The starting design is an 88-residue helical minibinder that rests its third and fourth helices against the target, a cytidyltransferase-like domain-containing protein. All structures here are computed, and designs are judged by their predicted interfaces, not by measured affinities.

Target sequence: MGEVVRDHKRLASMIENLQSRGKRVVFCNGCFDVIHVGHIRCLKGAKAIGDVLVVGINSDSSVRGLKGPKYPLMPEEERMEIVAALRDVDYVTCFSEPSADSIILKLKPDVHAKGTDYTRENVPERETVLSYGGEIAIVGDPKNHSSTHLKKEFLKKGHALEGEL

Starting binder sequence: SKEAERSAKIAQKFVAKLVKSGKPLSEEDKKKFYELAKNKEFRKQSRKVSPKLSQAAKAAEDEEEKARLETAYALFKKLMEEAGEANQ

Predicted starting complex, target first:
């Protein structure tokens, strides 16, 4: 089961240690206020492209600010516990800002993963991720374009790497 | 940035050695890698090279080339892990 780590400085140190050992850290964010299969598919896709999956959950106050006073339906402590129980989740943290930019900048994950509702170009946190050299990935229900493009790219570069290095 | 490009080229050279040899690096080359891995930008670029090697292995049509790339991928991941441990 994943570990809940509310202390952002402690979590940042843990991530840096993982990265120093060559582990790719993937970060996803969301409210996770009533889990559904779409959440599961996104988290599975996110875990599949890295070694460690960290999930940032909006605090109760953050959700209330985004969605209004009737939300969230479940308190952040329960939402965090549920997400930490998911097989693919290694760490769970909480943030109170309206967007994930601040927590992403503190943690500097290798990959920021979003669901298929986004494109790489319209991810709200795009500029923050790019500012420290991170990558953006779109995960979840698959789009069947990546295998063909990757084959073309790596066949050209793989040949050059083998010959030139 | 220039630092990022230099780091990526160096990381790629270590990968090339692993692909060509199919064996762990010499102790001398491991020590060179460990020293470079003290630098955050070099570690970041090394982590970016690793999944590209895995993807290249998955895309390879020749089974012998695929096996060589998979071996190099496993050795490079182990090298990065060892570097992190050595530099603690």
């Amino acid at each position: 089961m994943g570990e809940v780590v509310r202390d952002h400085k402690r979590l940042a140190s843990m991530i840096e240690n993982l990265q120093s050992r060559g582990k790719r850290v993937v970060f996803c964010n969301g409210c996770f206020d009533v889990i559904h299969v779409g959440h599961i598919r996104c988290l599975k896709g996110a875990k599949a492209i890295g070694d460690v999956l960290v999930v940032g959950i909006n605090s109760d106050s953050s959700v209330r600010g985004l969605k209004g006073p009737k939300y969230p339906l479940m308190p952040e402590e329960e939402r965090m516990e549920i997400v930490a129980a998911l097989r693919d989740v290694d760490y769970v943290t909480c943030f109170s800002e309206p967007s994930a930019d601040s927590i992403i900048l503190k943690l500097k994950p290798d990959v920021h993963a979003k669901g298929t509702d986004y494109t790489r170009e319209n991810v709200p946190e795009r500029e923050t991720v790019l500012s420290y050299g991170g990558e953006i990935a779109i995960v979840g229900d698959p789009k069947n374009h990546s295998s063909t493009h990757l084959k073309k790219e790596f066949l050209k570069k793989g040949h050059a790497l083998e010959g030139e290095l | 940035s220039k630092e990022a490009e230099r780091s990526a080229k160096i990381a790629q050279k270590f990968v090339a050695k692993l692909v060509k040899s199919g064996k762990p690096l010499s102790e001398e080359d491991k020590k060179k890698f460990y020293e470079l891995a003290k630098n955050k930008e070099f570690r970041k670029q090394s982590r970016k090279v690793s999944p590209k090697l895995s993807q290249a292995a998955k895309a390879a049509e020749d089974e012998e080339e695929k096996a060589r790339l998979e071996t190099a991928y496993a050795l490079f991941k182990k090298l990065m892990e060892e570097a992190g441990e050595a530099n603690q």

From helix 3, the binder's Arg47 reaches the target's Gln19, Gly22, Arg24 and Asp110, while Lys44 and Lys48 hydrogen-bond to the target backbone at Tyr132 and Gly133. Helix 4 and the tail lie along the target's Arg21 and Gly22, and the binder's Lys77 forms a salt bridge with Asp51. Each variant is made from, and compared with, the best design so far, called the baseline. Substitutions always refer to the binder.

What does R68Y do in helix 4, where Arg68 has no steady contact with the target? The variant ranks far worse than the baseline, and no reliable pose emerges. The starting contacts do not explain this.

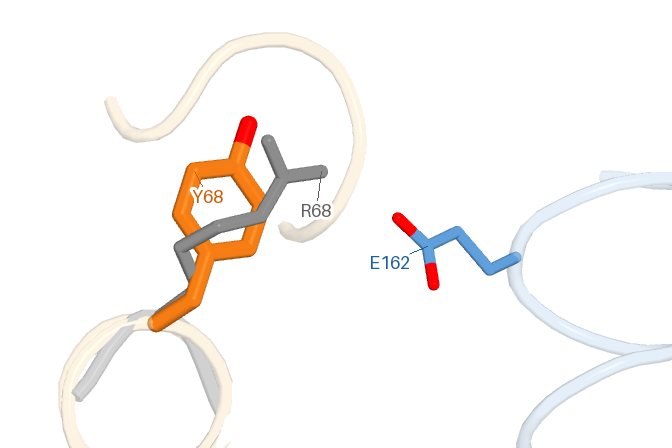
R68Y is shown on the baseline pose with the target's Glu162, the old side chain in gray, the new one in orange and the target in blue. Each close-up shows one of several predicted models, with close polar atoms joined by dashes; the text follows the consensus of the predictions, so the two can differ.

How do R47L and E65D fare together? Arg47 hydrogen-bonds to the target's Gln19 and Arg24, packs against Gly22 and forms a salt bridge with Asp110, while Glu65 in helix 4 has no lasting contact. The pair is predicted to impair binding greatly, leaving the binder's placement uncertain. Leucine offers neither arginine's charge nor its side-chain hydrogen bonds, making R47L the likelier cause, though it is not tested alone.

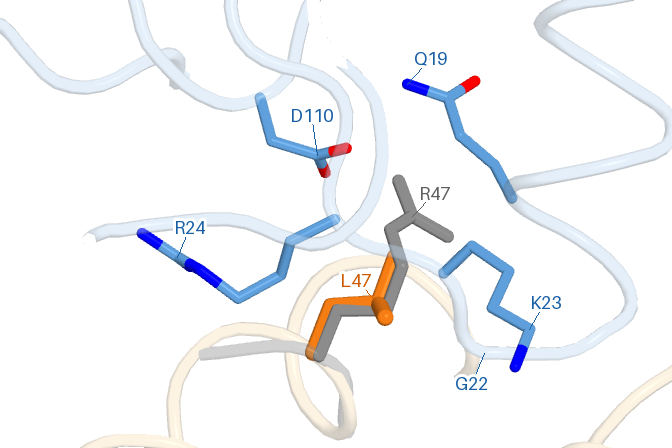
R47L is overlaid on the baseline pose near the target's Gln19, Gly22, Arg24 and Asp110.

What follows from K40H in helix 3, where Lys40 only grazes the target's Glu16? This variant scores far below the baseline and has no dependable pose. Histidine is shorter and mostly uncharged, so it may forfeit an attraction to the glutamate, although so faint a contact hardly accounts for the whole drop.

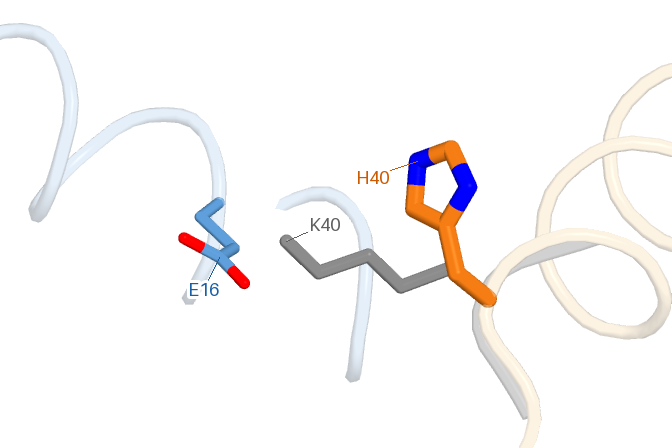
K40H is placed on the baseline pose beside the target's Glu16.

Where do R43F and Q88R leave the design? Arg43 in helix 3 rests on the target's Ser20, and the terminal Gln88 hydrogen-bonds to Arg21. The result ranks far worse, without a trustworthy pose. An aromatic ring may suit the small polar serine poorly, and a new arginine could repel Arg21, but the two effects cannot be separated.

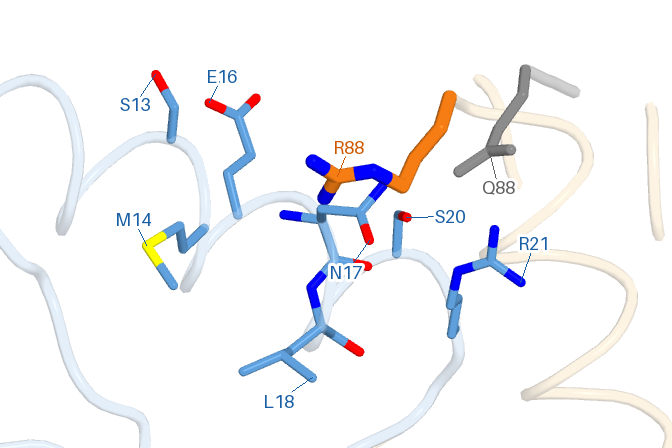
Q88R is shown on the baseline pose with target residues including Asn17, Ser20 and Arg21.

What happens with K44Y and K52V, both in helix 3? Lys44 donates a hydrogen bond to the backbone of the target's Tyr132, while Lys52 makes no steady contact. Predicted binding is severely impaired, and the pose is unresolved. Tyrosine may be unable to reproduce the flexible lysine's bond, and valine is also less favorable in a helix.

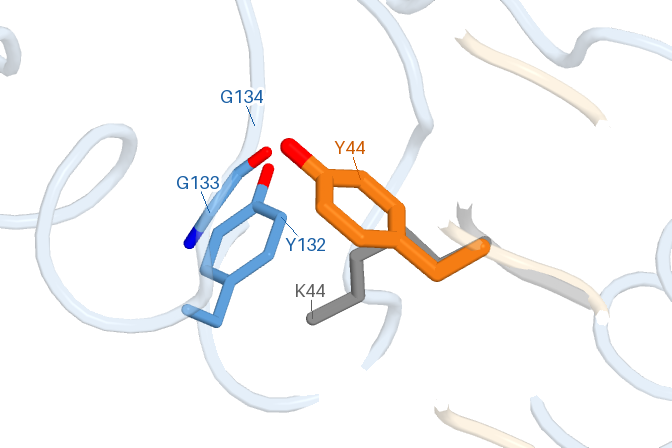
K44Y is overlaid on the baseline pose near the target's Tyr132, Gly133 and Gly134.

What is the effect of G84S in helix 4, where Gly84 just brushes the target's Ser20 and Arg21? The variant scores far below the baseline, with no convincing placement. Glycine may let the helix approach so closely that even serine crowds the target.

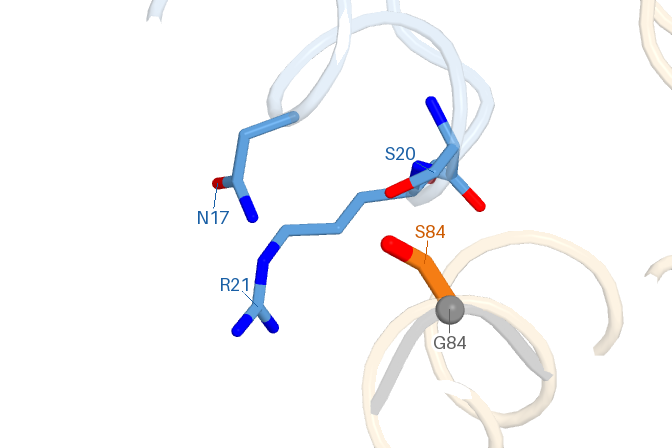
G84S is placed on the baseline pose by the target's Asn17, Ser20 and Arg21.

How does the design respond to Q12E and K44E? Gln12 in helix 1 has no regular target partner, and Lys44 bonds to the backbone of the target's Tyr132. It ranks far worse and lacks a reliable pose. Glutamate cannot donate that hydrogen bond, which suggests position 44 as the cause without proving it.

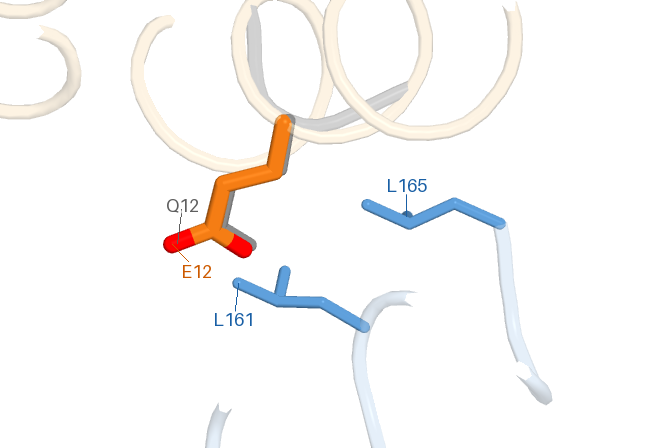
Q12E is shown on the baseline pose with the target's Leu161 and Leu165.

What comes of A56V, at a helix 3 alanine with no steady target contact? The substitution is predicted to impair binding. The pose shifts, and Val56 packs against the target's Lys151, Phe154 and Leu155, outside the original site. The larger hydrophobic group may favor a different, less satisfactory arrangement, so new contacts need not mean progress.

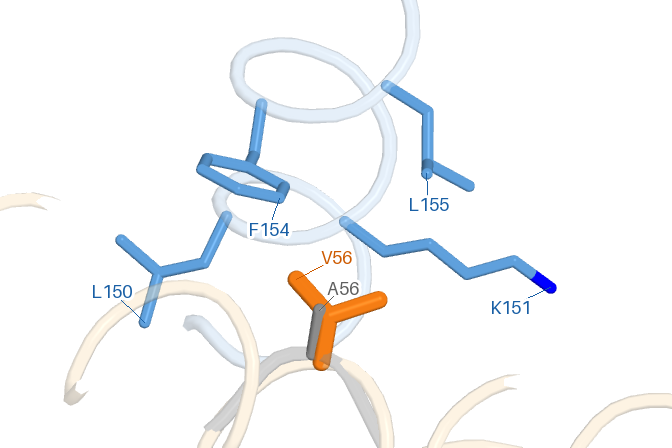
A56V is shown with the old binder laid onto the new pose, near the target's Leu150, Lys151, Phe154 and Leu155.

How does M80D fare in helix 4, where Met80 lies against the target's Gly22? It scores far below the baseline, and no firm pose is found. Methionine can cover the exposed backbone at a glycine, whereas a short, charged aspartate probably loses that packing and is costly to shield from water.

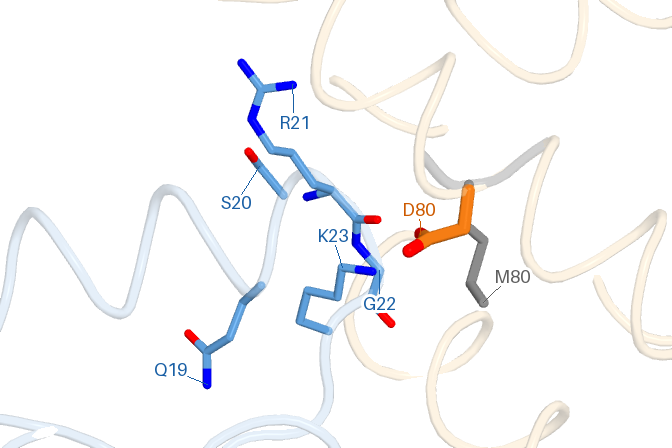
M80D is overlaid on the baseline pose beside the target's Gln19 through Lys23.

What do R47N and E85K do together? Arg47 holds its contacts with the target's Gln19, Gly22, Arg24 and Asp110, and Glu85 in helix 4 lightly touches Arg21. This variant ranks far worse, its placement uncertain. Asparagine is short and cannot form the salt bridge, while lysine brings a like charge toward Arg21, so either could contribute.

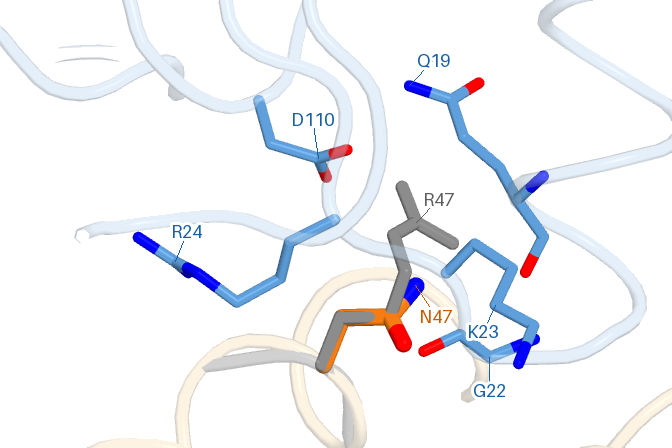
R47N is placed on the baseline pose near the target's Gln19, Gly22, Arg24 and Asp110.

What results from P51F and K78E? Pro51 in helix 3 packs against the target's Arg24, while Lys78 in helix 4 has no steady contact. The pair is predicted to improve binding greatly, and both substitutions enter the baseline. Phe51 keeps the Arg24 contact and also reaches Ile49, although Arg47 loses its backbone hydrogen bond to Arg24. Glu78 still has no lasting partner. The ring plausibly covers more nonpolar surface, and removing proline may steady the helix, but a contribution from the charge reversal cannot be excluded.

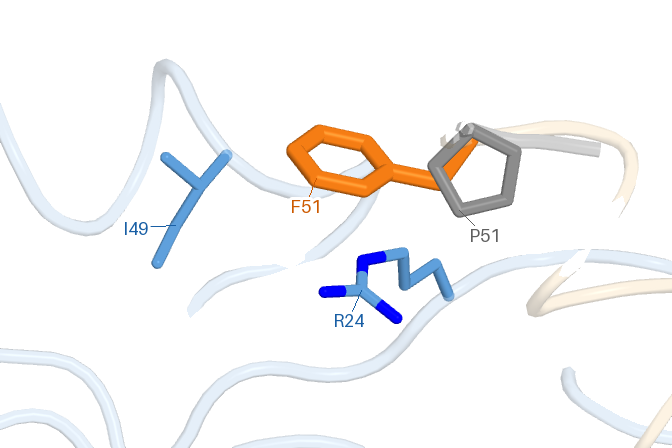
P51F is shown with the target's Arg24 and Ile49.

How do K44R and R47E compare with this new baseline? Lys44 still bonds to the target's Tyr132, and Arg47 contacts Gln19, Gly22, Lys23 and Asp110. The variant scores far below it and has no dependable pose. K44R preserves charge, whereas R47E sets an acid opposite Asp110, making repulsion there the more plausible explanation.

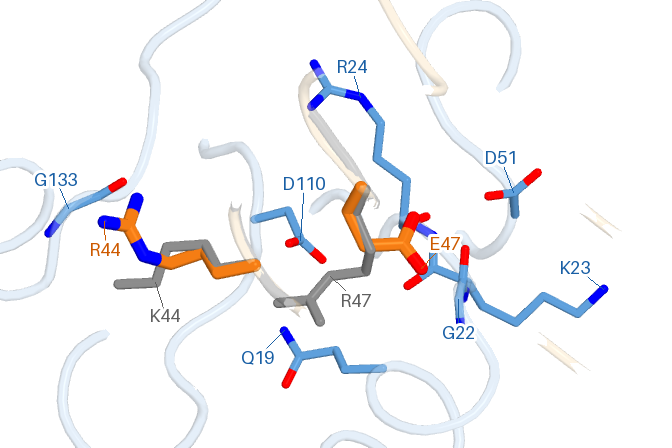
R47E and K44R are overlaid on the baseline pose with target residues including Gln19, Arg24, Asp110 and Gly133.

What about Q12E with E28A, in helices 1 and 2, where neither original residue steadily touches the target? The design ranks about the same, and the baseline is kept. In a shifted pose, Glu12 forms a salt bridge with the target's Lys157, while Ala28 has no regular partner. An exposed ion pair may be worth little, since water competes for both charges.

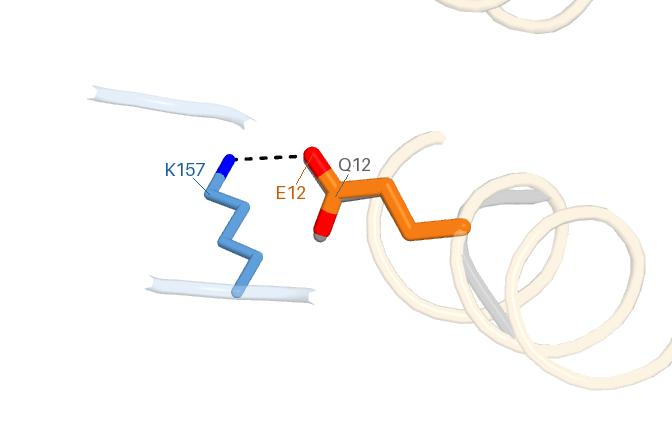
Q12E is shown beside the target's Lys157, with the old binder laid onto the new pose.

What follows from Y73E and E81V in helix 4? Tyr73 has no steady target contact, while Glu81 meets the target's Arg21 through packing, a salt bridge and a backbone hydrogen bond. Predicted binding is badly impaired. The pose shifts, Glu73 finds no partner, and Val81 retains only the packing. Although Lys48 gains a salt bridge with the target's Glu135, Arg47 loses contacts with Gln19 and Asp110, and Lys77 approaches the like-charged Lys23. Losing the polar hold on Arg21 may unseat the binder, though Y73E could also disturb its fold.

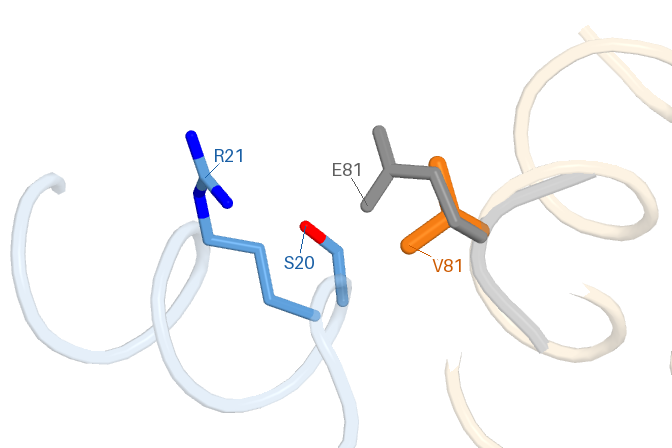
E81V is shown by the target's Ser20 and Arg21, with the old binder laid onto the new pose.

What does R43Q do on its own, where Arg43 packs against the target's Ser20? It ranks better and is carried forward. Gln43 keeps the serine contact, and the binder's Lys40 now packs against Glu16. A smaller, neutral but still polar side chain may fit more easily on this positively charged face of the target.

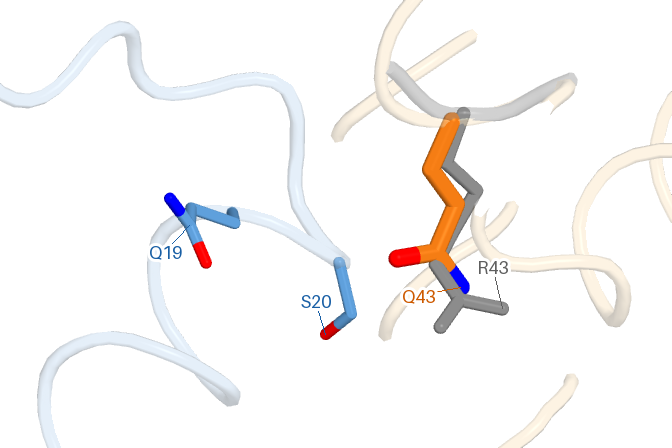
R43Q is shown with the target's Gln19 and Ser20.

The best design overall combines R43Q, P51F and K78E. It ranks far better than the start and has a confidently predicted interface.

Final binder sequence: SKEAERSAKIAQKFVAKLVKSGKPLSEEDKKKFYELAKNKEFQKQSRKVSFKLSQAAKAAEDEEEKARLETAYALFKELMEEAGEANQ

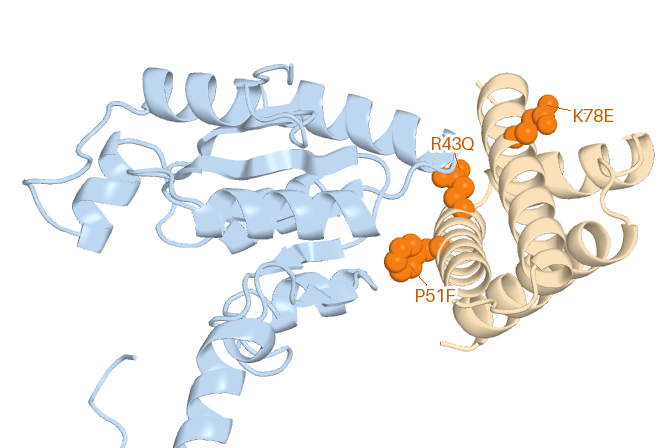
The final complex is shown with the target in pale blue, the binder in pale orange and the side chains that differ from the start as orange spheres.

Against this target, the predictions favor long, positive side chains on helix 3: Arg47 at the target's Gln19 and Asp110, Lys40 and Lys48 forming salt bridges with Glu16 and Glu135, and Lys44 bonding to the Tyr132 backbone. They also favor neutral, polar Gln43 on Ser20 and aromatic Phe51 against Arg24 and Ile49, the latter tested only alongside Glu78. On helix 4 and the tail, Met80 covers the target's Gly22, Gly84 stays small, and Glu81, Glu85 and Gln88 surround Arg21 with acidic or polar partners.

The predictions discourage shortening Lys40, placing an acid at position 80 or enlarging Gly84. With less certainty, because the substitutions came in pairs, they argue against replacing Lys44, Arg47 or Glu81, or aiming positive charge at the target's Arg21. Even positions without steady contacts call for care, as Ala56 and Arg68 show.